Designing a minibinder against a Solirubrobacterales antibiotic biosynthesis monooxygenase

A histidine on a β-strand marks one side of this site on the Solirubrobacterales antibiotic biosynthesis monooxygenase. Beside it, leucines and a phenylalanine form a greasy surface, bordered by aspartates and a loop with consecutive prolines.

Target: MHELEIIALFTPAEHRAQDVEDVLKAAVTPSRAEPGNVAYAVRRLAGTPTRYAVLERWADDEAFAAHGQTPHIRRLLDRADELLTGPPELLHFAAGEVA

Starting binder, 65 residues: MSLRRLALRAIERLFRRALRRAAERQGPEYLDPNSPPYRSNYLVFTRWMYNRYVKKGRPEEVIRL

Computed backbone of the complex, before any changes:
């Protein structure tokens, strides 16, 4: 069984950083309650312009795929075109730690 | 071919272009349609593009990208 680790990067449109933060924060508790969620946290990147990362770990492929179909993620994605300069960028990690 | 269909084809073309760049940085598994990286990027990219250009915008704009 291989856990999935993902960083999702969100780049707010001009003047929309607080709205992005709010919609990302609203997804935290319901995402942590999903079957197979190992970790789910929202972080603000240092520097300007403001950007956010969601740090995620899931027990397997099926848990992560189901996460993408949840109402709380659908609500987030339905606003992404309004709030972001482009699609979120998803960085997937290889299995296992390097160090 | 309808404007909507042309826009959807343009979104697919743009997705494949973005995904190839991501694969260059992050690995060839991004190009496998059955992989989590491919499937998740497809979801977030196409939802954003469709909402921005087809549902809420002007489809002809995405055709020219």
């Amino acid at each position: 069984m291989h856990e999935l680790e993902i960083i999702a990067l969100f780049t707010p449109a001009e003047h929309r950083a607080q709205d992005v933060e709010d919609v990302l924060k609203a997804a935290v508790t319901p995402s942590r309650a999903e079957p197979g969620n190992v970790a789910y946290a929202v972080r603000r990147l240092a520097g300007t312009p403001t950007r956010y990362a969601v740090l995620e770990r899931w027990a397997d492929d099926e848990a992560f795929a189901a996460h993408g179909q949840t109402p709380h993620i659908r609500r987030l994605l339905d606003r992404a075109d309004e709030l972001l300069t482009g699609p979120p960028e998803l960085l997937h990690f290889a299995a296992g730690e390097v160090a | 071919m309808s404007l909507r269909r042309l826009a959807l084809r343009a979104i697919e073309r743009l997705f494949r272009r973005a995904l190839r760049r991501a694969a260059e940085r992050q690995g060839p598994e991004y190009l496998d349609p059955n992989s989590p990286p491919y499937r998740s990027n497809y979801l977030v990219f196409t939802r954003w593009m469709y909402n921005r250009y087809v549902k809420k915008g002007r489809p002809e704009e995405v055709i020219r990208l």

Every structure and binding effect here comes from computational prediction, with nothing measured.

The binder lays its second helix across the site, from P36 near target D61 to K56 near target D81, while Y30 reaches the target's L90–H92 strand from a loop. Each design modifies the current lead, initially this starting binder, and is compared with it.

1. If the binder is given R21E/P37A, it is predicted to bind better. Alanine rests against target H92 as proline did, and position 21, on the first helix, has no steady contact either way. Alanine may suit the helix better, but the contacts don't explain the gain. Both changes carry forward.

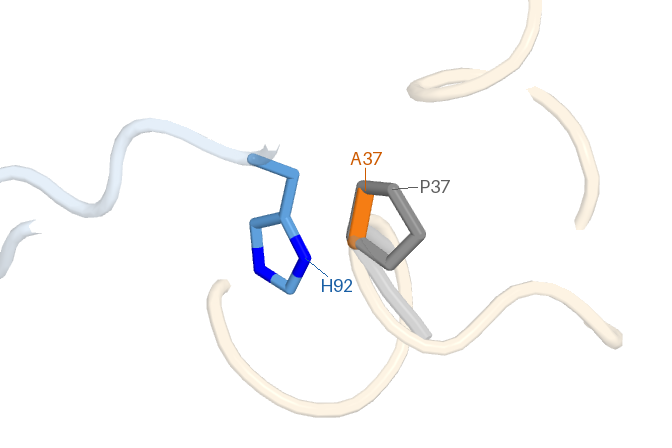
P37A beside target H92, with the old side chain gray, the new one orange and target residues blue. In every panel, a dashed line is a polar contact in that particular model; the text counts only contacts that most of the models share.

2. The takeaway for N41L/W48F is that predicted binding holds steady. Binder L41 only grazes target L90. Phenylalanine keeps most of tryptophan's seat but loses target T85 and the hydrogen bonds to the A80 and G86 backbone. New bonds from binder R52 to the D81 and L84 backbone may compensate. The lead stays.

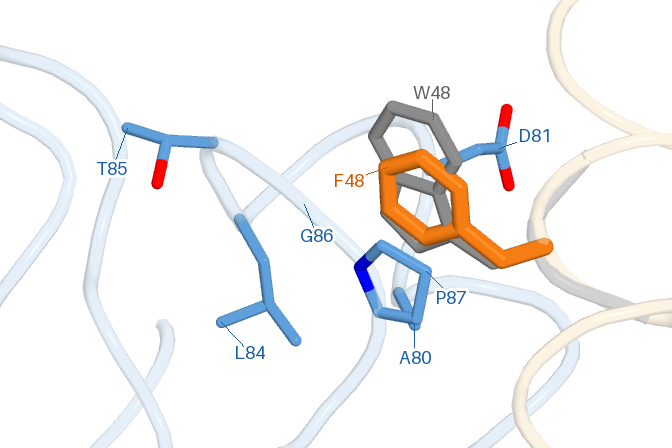
W48F with target A80, D81 and the L84–P87 loop.

3. Predicted binding after P36I/S40A/M49F is on par with the current lead's. Isoleucine adds target A65 to proline's contacts with L4, D61 and F64, and binder F49 reaches target P87. Alanine still meets F64 but cannot make serine's hydrogen bond to H92. Gains and losses may cancel, and nothing is kept.

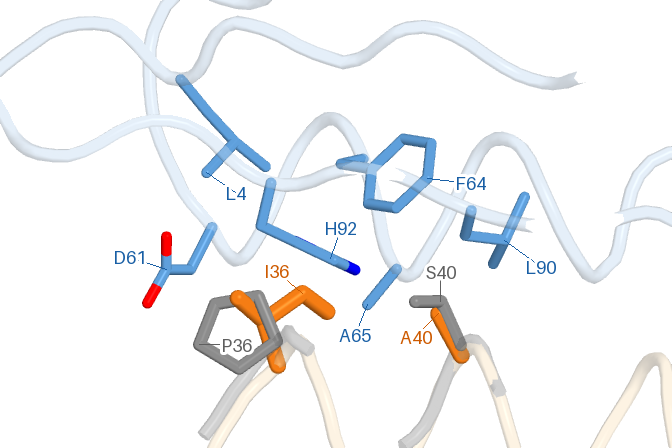
P36I/S40A with target L4, D61, F64, A65 and H92.

4. The expected effect of Q26Y/A37L/F45A on affinity is strongly detrimental. Binder L37 and A45 still touch target H92 and P87, respectively, and Y26 merely brushes E89. However, binder Y30 lets go of H92, and P36 of L4. Leucine may crowd the histidine, though any of these changes could contribute.

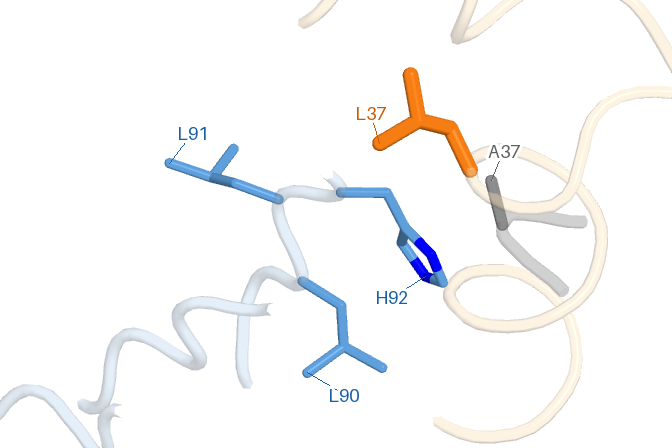
A37L with target L90, L91 and H92.

5. Given S40L/N51H, the binder is expected to bind much worse. Leucine adds target L90 but forfeits the H92 hydrogen bond, while binder H51 stays against D81. Binder L43 leaves target G68 and L77, and R47 loses its D78 salt bridge, suggesting that extra bulk props the helix away.

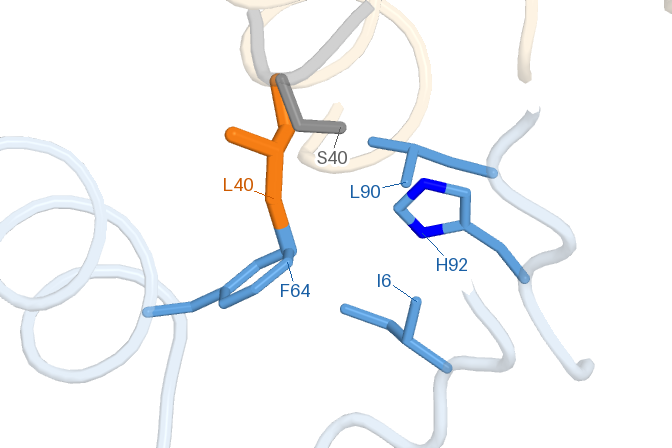
S40L with target F64, L90 and H92.

6. With R25K/A37V/V44I, predicted binding deteriorates sharply. Position 25 loses its faint touch on target E89, and isoleucine keeps P88 and L90 but drops L77. Valine still meets H92, yet binder Y30 loses its bonds to that strand, echoing the disturbance seen with leucine at 37.

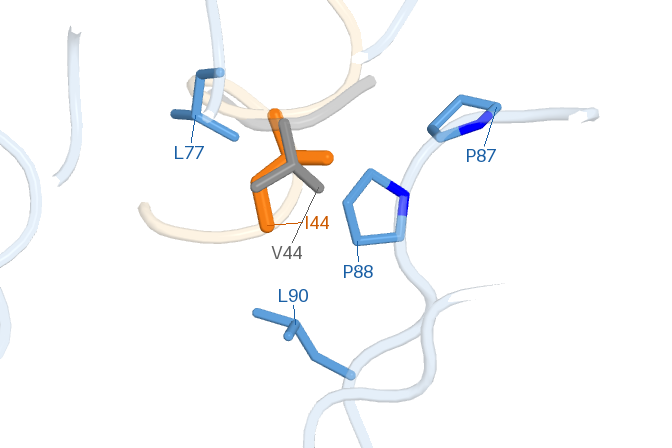
V44I with target L77, P88 and L90.

7. Modelled binding after Y30Q/S40H is far worse than the current lead's. Glutamine abandons the target strand. Histidine hydrogen-bonds to target D61 instead of H92, and binder P36 comes off L4, D61 and F64. A new salt bridge from binder R39 to D61 apparently cannot repay these losses.

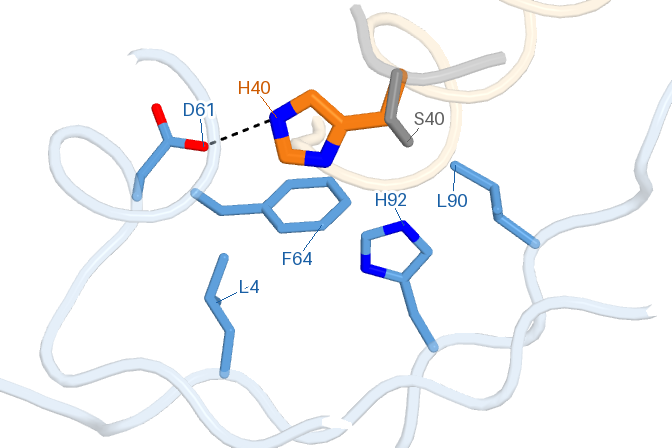
S40H with target L4, D61, F64 and H92.

8. For N41E/V44Y, the expected effect on affinity is detrimental. Glutamate gives up asparagine's contact with target L90. Tyrosine retains valine's partners, L77, P88 and L90, but the salt bridge from binder R47 to D78 breaks. The larger ring may shift the helix.

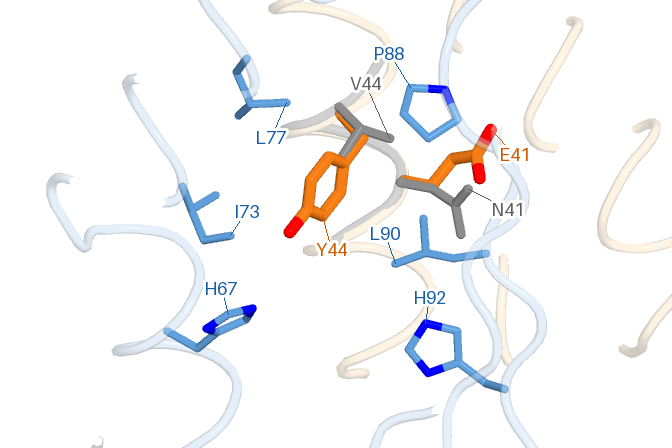
V44Y/N41E with target L77, P88, L90 and H92.

9. If the binder takes S40E/R47F/N51T, it is predicted to bind much worse. No reliable placement emerges, so there are no new contacts to read. In the lead's geometry, glutamate would put a charge against target F64, and phenylalanine could not replace arginine's pairing with D78.

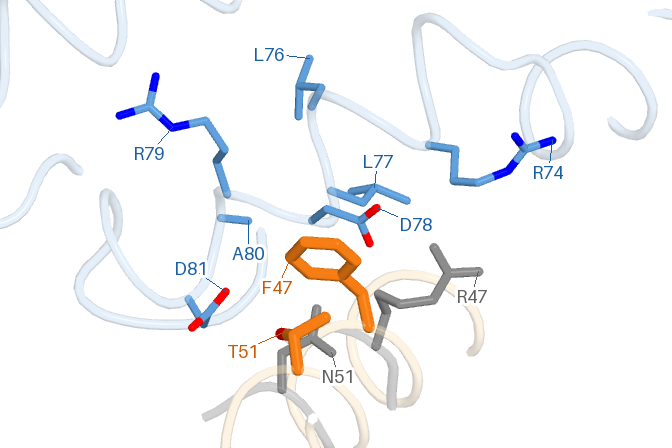
R47F/N51T laid onto the earlier design's pose, with target L77, D78 and D81.

10. The takeaway for S40F/N41D is a steep fall in predicted binding. Phenylalanine spreads across target F64, H67, G68 and L90, and aspartate takes over hydrogen bonding to H92. But binder V44 loses L90 and Y30 loses its H92 backbone bond, so the ring seems to gain contact at its neighbors' expense.

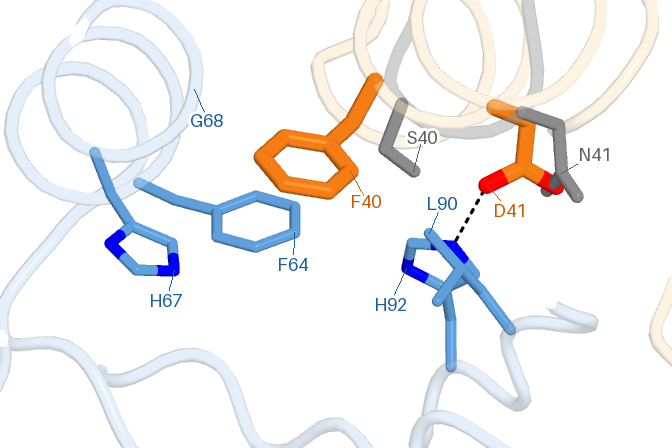
S40F/N41D with target F64, H67, G68, L90 and H92.

11. Predicted binding after N51Q/R52W falls far below the current lead's. Binder N51 had rested against target D81, with R52 just in reach, and the new complex is too uncertain to interpret. Removing a positive charge near that aspartate is one plausible cost.

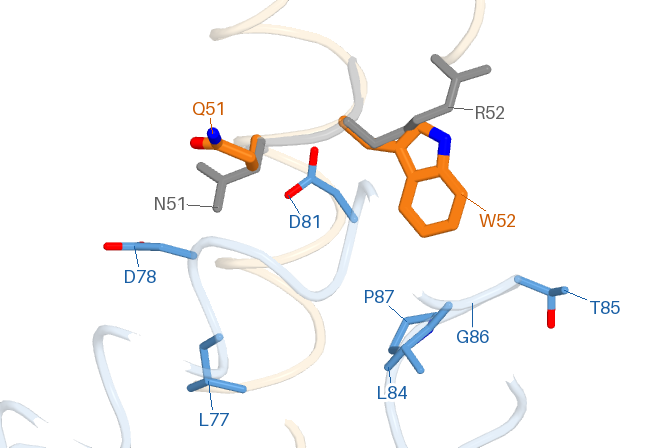
R52W/N51Q laid onto the earlier design's pose, with target D78, D81 and L84.

12. The computed effect of R25Q/V44I on affinity is strongly detrimental. Glutamine loses the marginal contact with target E89. Isoleucine keeps valine's partners this time, but binder P36 leaves F64 and L43 leaves G68 and L77. Even an extra methyl group may unseat the helix.

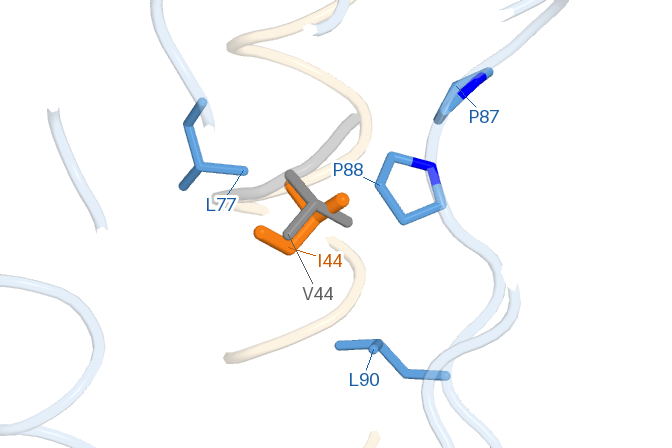
V44I with target L77, P87, P88 and L90.

13. With N41D/F45P/R52Y, the binder is expected to bind much worse. The prediction settles on no trustworthy arrangement. Proline in mid-helix removes a backbone hydrogen bond along with the ring that met target P87. It is a natural suspect, though the changes near L90 and D81 may also hurt.

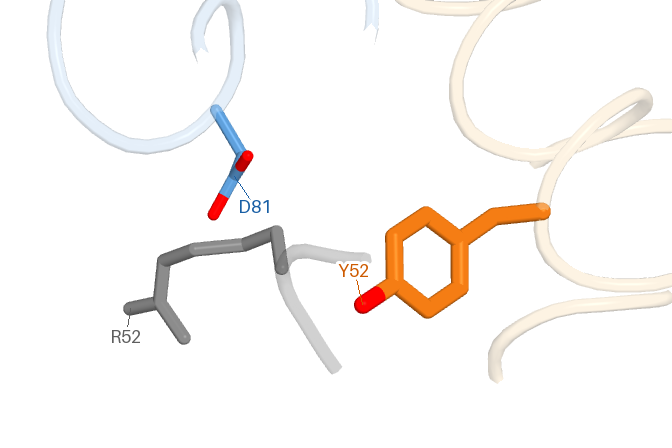
R52Y laid onto the earlier design's pose, with target D81.

14. For Y30H/P36I/P59Y, the takeaway is that predicted binding improves. Histidine only skims target H92, but binder Q26 takes over tyrosine's hydrogen bonds to the L90 and H92 backbone and leans on L91. Isoleucine again adds A65, while position 59, on the third helix, stays clear of the target. Binder N41 and V44 lose contact with L90 and L77, respectively. Credit cannot be divided, and all three changes carry forward.

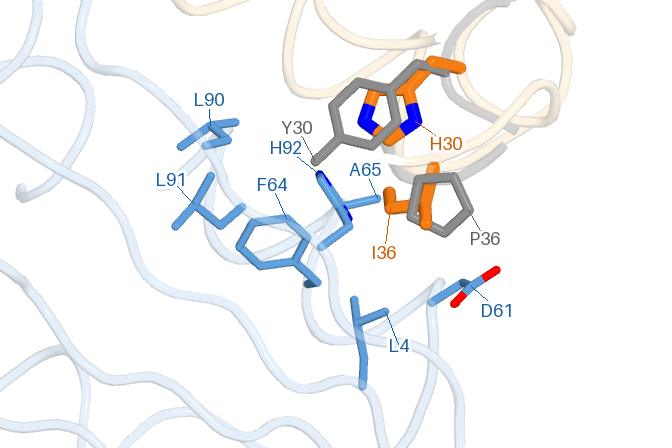
P36I/Y30H with target L4, D61, F64, A65 and the L90–H92 strand.

15. Modelled binding after R39M/S40N is far worse than the current lead's. Methionine loses arginine's light touch on target A65. Asparagine preserves serine's F64 contact and H92 bond, yet binder I36 pulls away from L4, F64 and A65. Size, more than hydrogen bonding, appears to govern position 40.

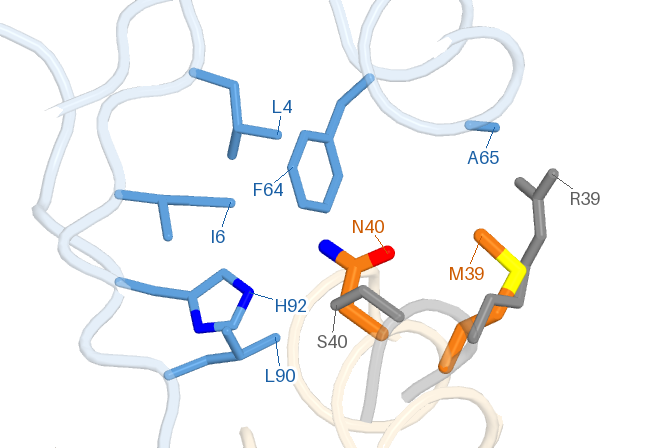
S40N/R39M with target L4, F64, A65 and H92.

16. No effect on affinity is expected from R25Q/N41R. Position 25 surrenders the salt bridge it makes with target E89 in this lead, while R41 gains a hydrogen bond to the L90 backbone and binder H30 settles against H92. It looks like an even trade, and the lead stays.

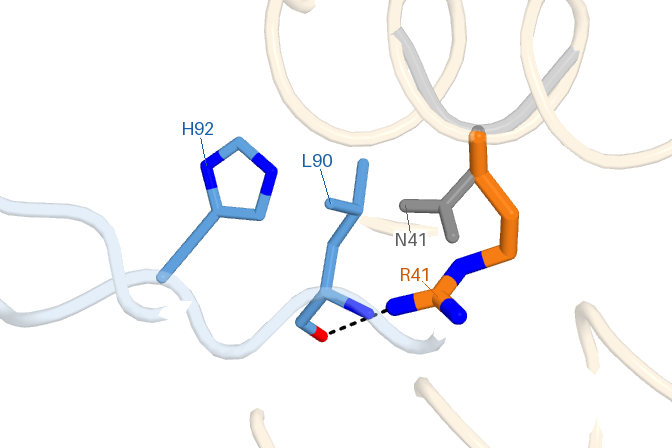
N41R with target L90 and H92.

17. If given I36K/R52Y, the binder is predicted to bind much worse. Lysine keeps target L4, D61 and F64 but loses A65, with no salt bridge to D61. Tyrosine lies against D81 without arginine's complementary charge. Either change may be a poor chemical match.

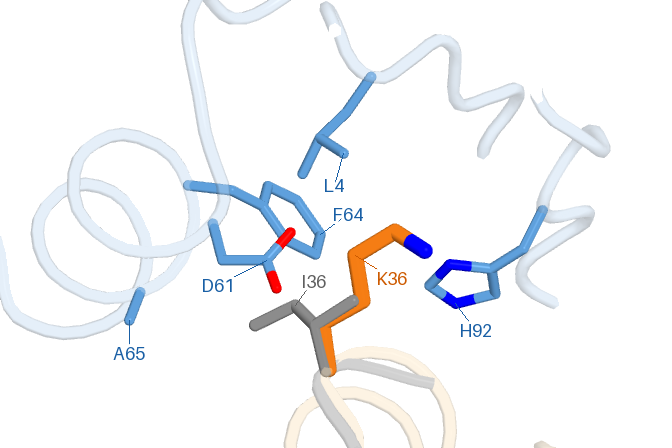
I36K with target L4, D61, F64 and A65.

18. The takeaway for L19I/M49F is improved predicted binding. Phenylalanine reaches target P87, where methionine had no steady contact, and binder V44 regains L77. Aromatic rings stack well on proline, but position 19, which has no steady target contact, could contribute through the fold. Both changes carry forward.

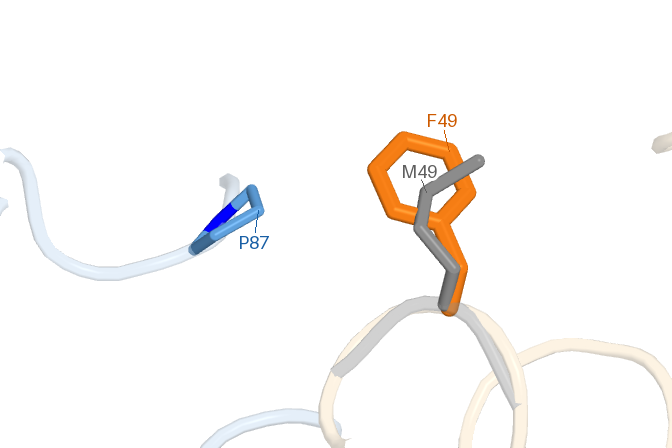
M49F with target P87.

19. Predicted binding after A37L/R47K is worse than the current lead's. Leucine still touches target H92. Lysine retains the L77 contact and D78 salt bridge while avoiding arginine's close approach to target R74. The contacts don't explain the decline, though earlier designs that enlarged A37 also lost ground.

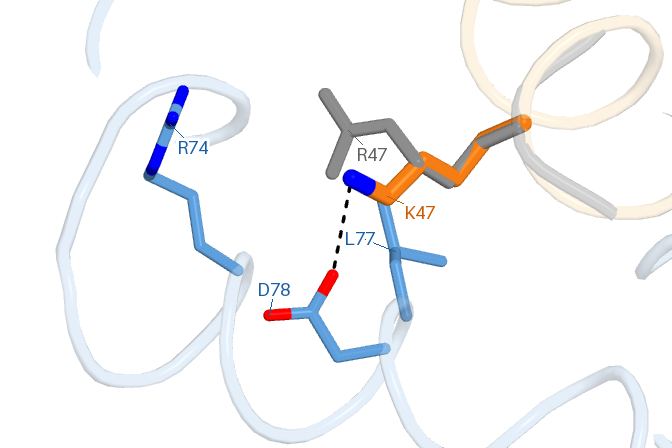
R47K with target R74, L77 and D78.

The best design overall is design 18, carrying L19I/R21E/Y30H/P36I/P37A/M49F/P59Y. It is predicted to bind far better than the starting binder, with a confidently modelled interface.

Final binder: MSLRRLALRAIERLFRRAIREAAERQGPEHLDPNSIAYRSNYLVFTRWFYNRYVKKGRYEEVIRL

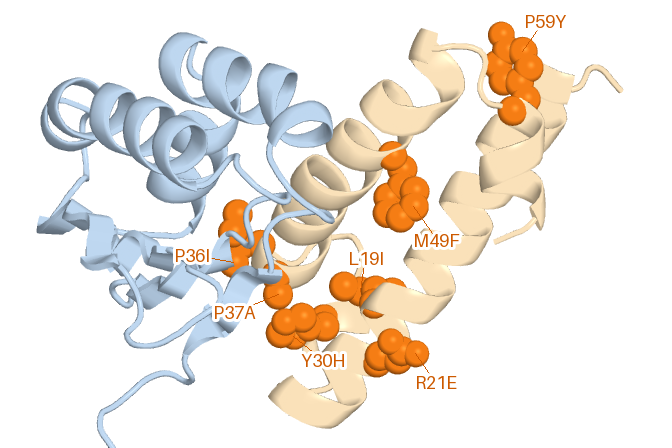
The final complex, target pale blue and binder pale orange, with side chains that differ from the start as orange spheres.

The predictions favor a closely seated helix, with these preferences inferred from changes made in combination. Binder position 36 suits a nonpolar residue such as isoleucine against target L4, F64 and A65. Small residues fit best along the middle: alanine at 37 against H92, serine or perhaps alanine at 40 against F64, and valine at 44 among L77, P88 and L90, with binder L43 alongside.

Aromatics at binder positions 45, 48 and 49 cover target P87, and tryptophan at 48 adds backbone hydrogen bonds. Binder R47, N51, R52 and K56 complement the acidic D78/D81 edge. The backbone of target L90 and H92 offers hydrogen bonds, taken up here by binder Q26.

The predictions disfavor extra bulk at binder positions 37, 40 and 44, lysine at 36, acids at 41, proline at 45, replacing N51, and aromatics in place of R47 or R52.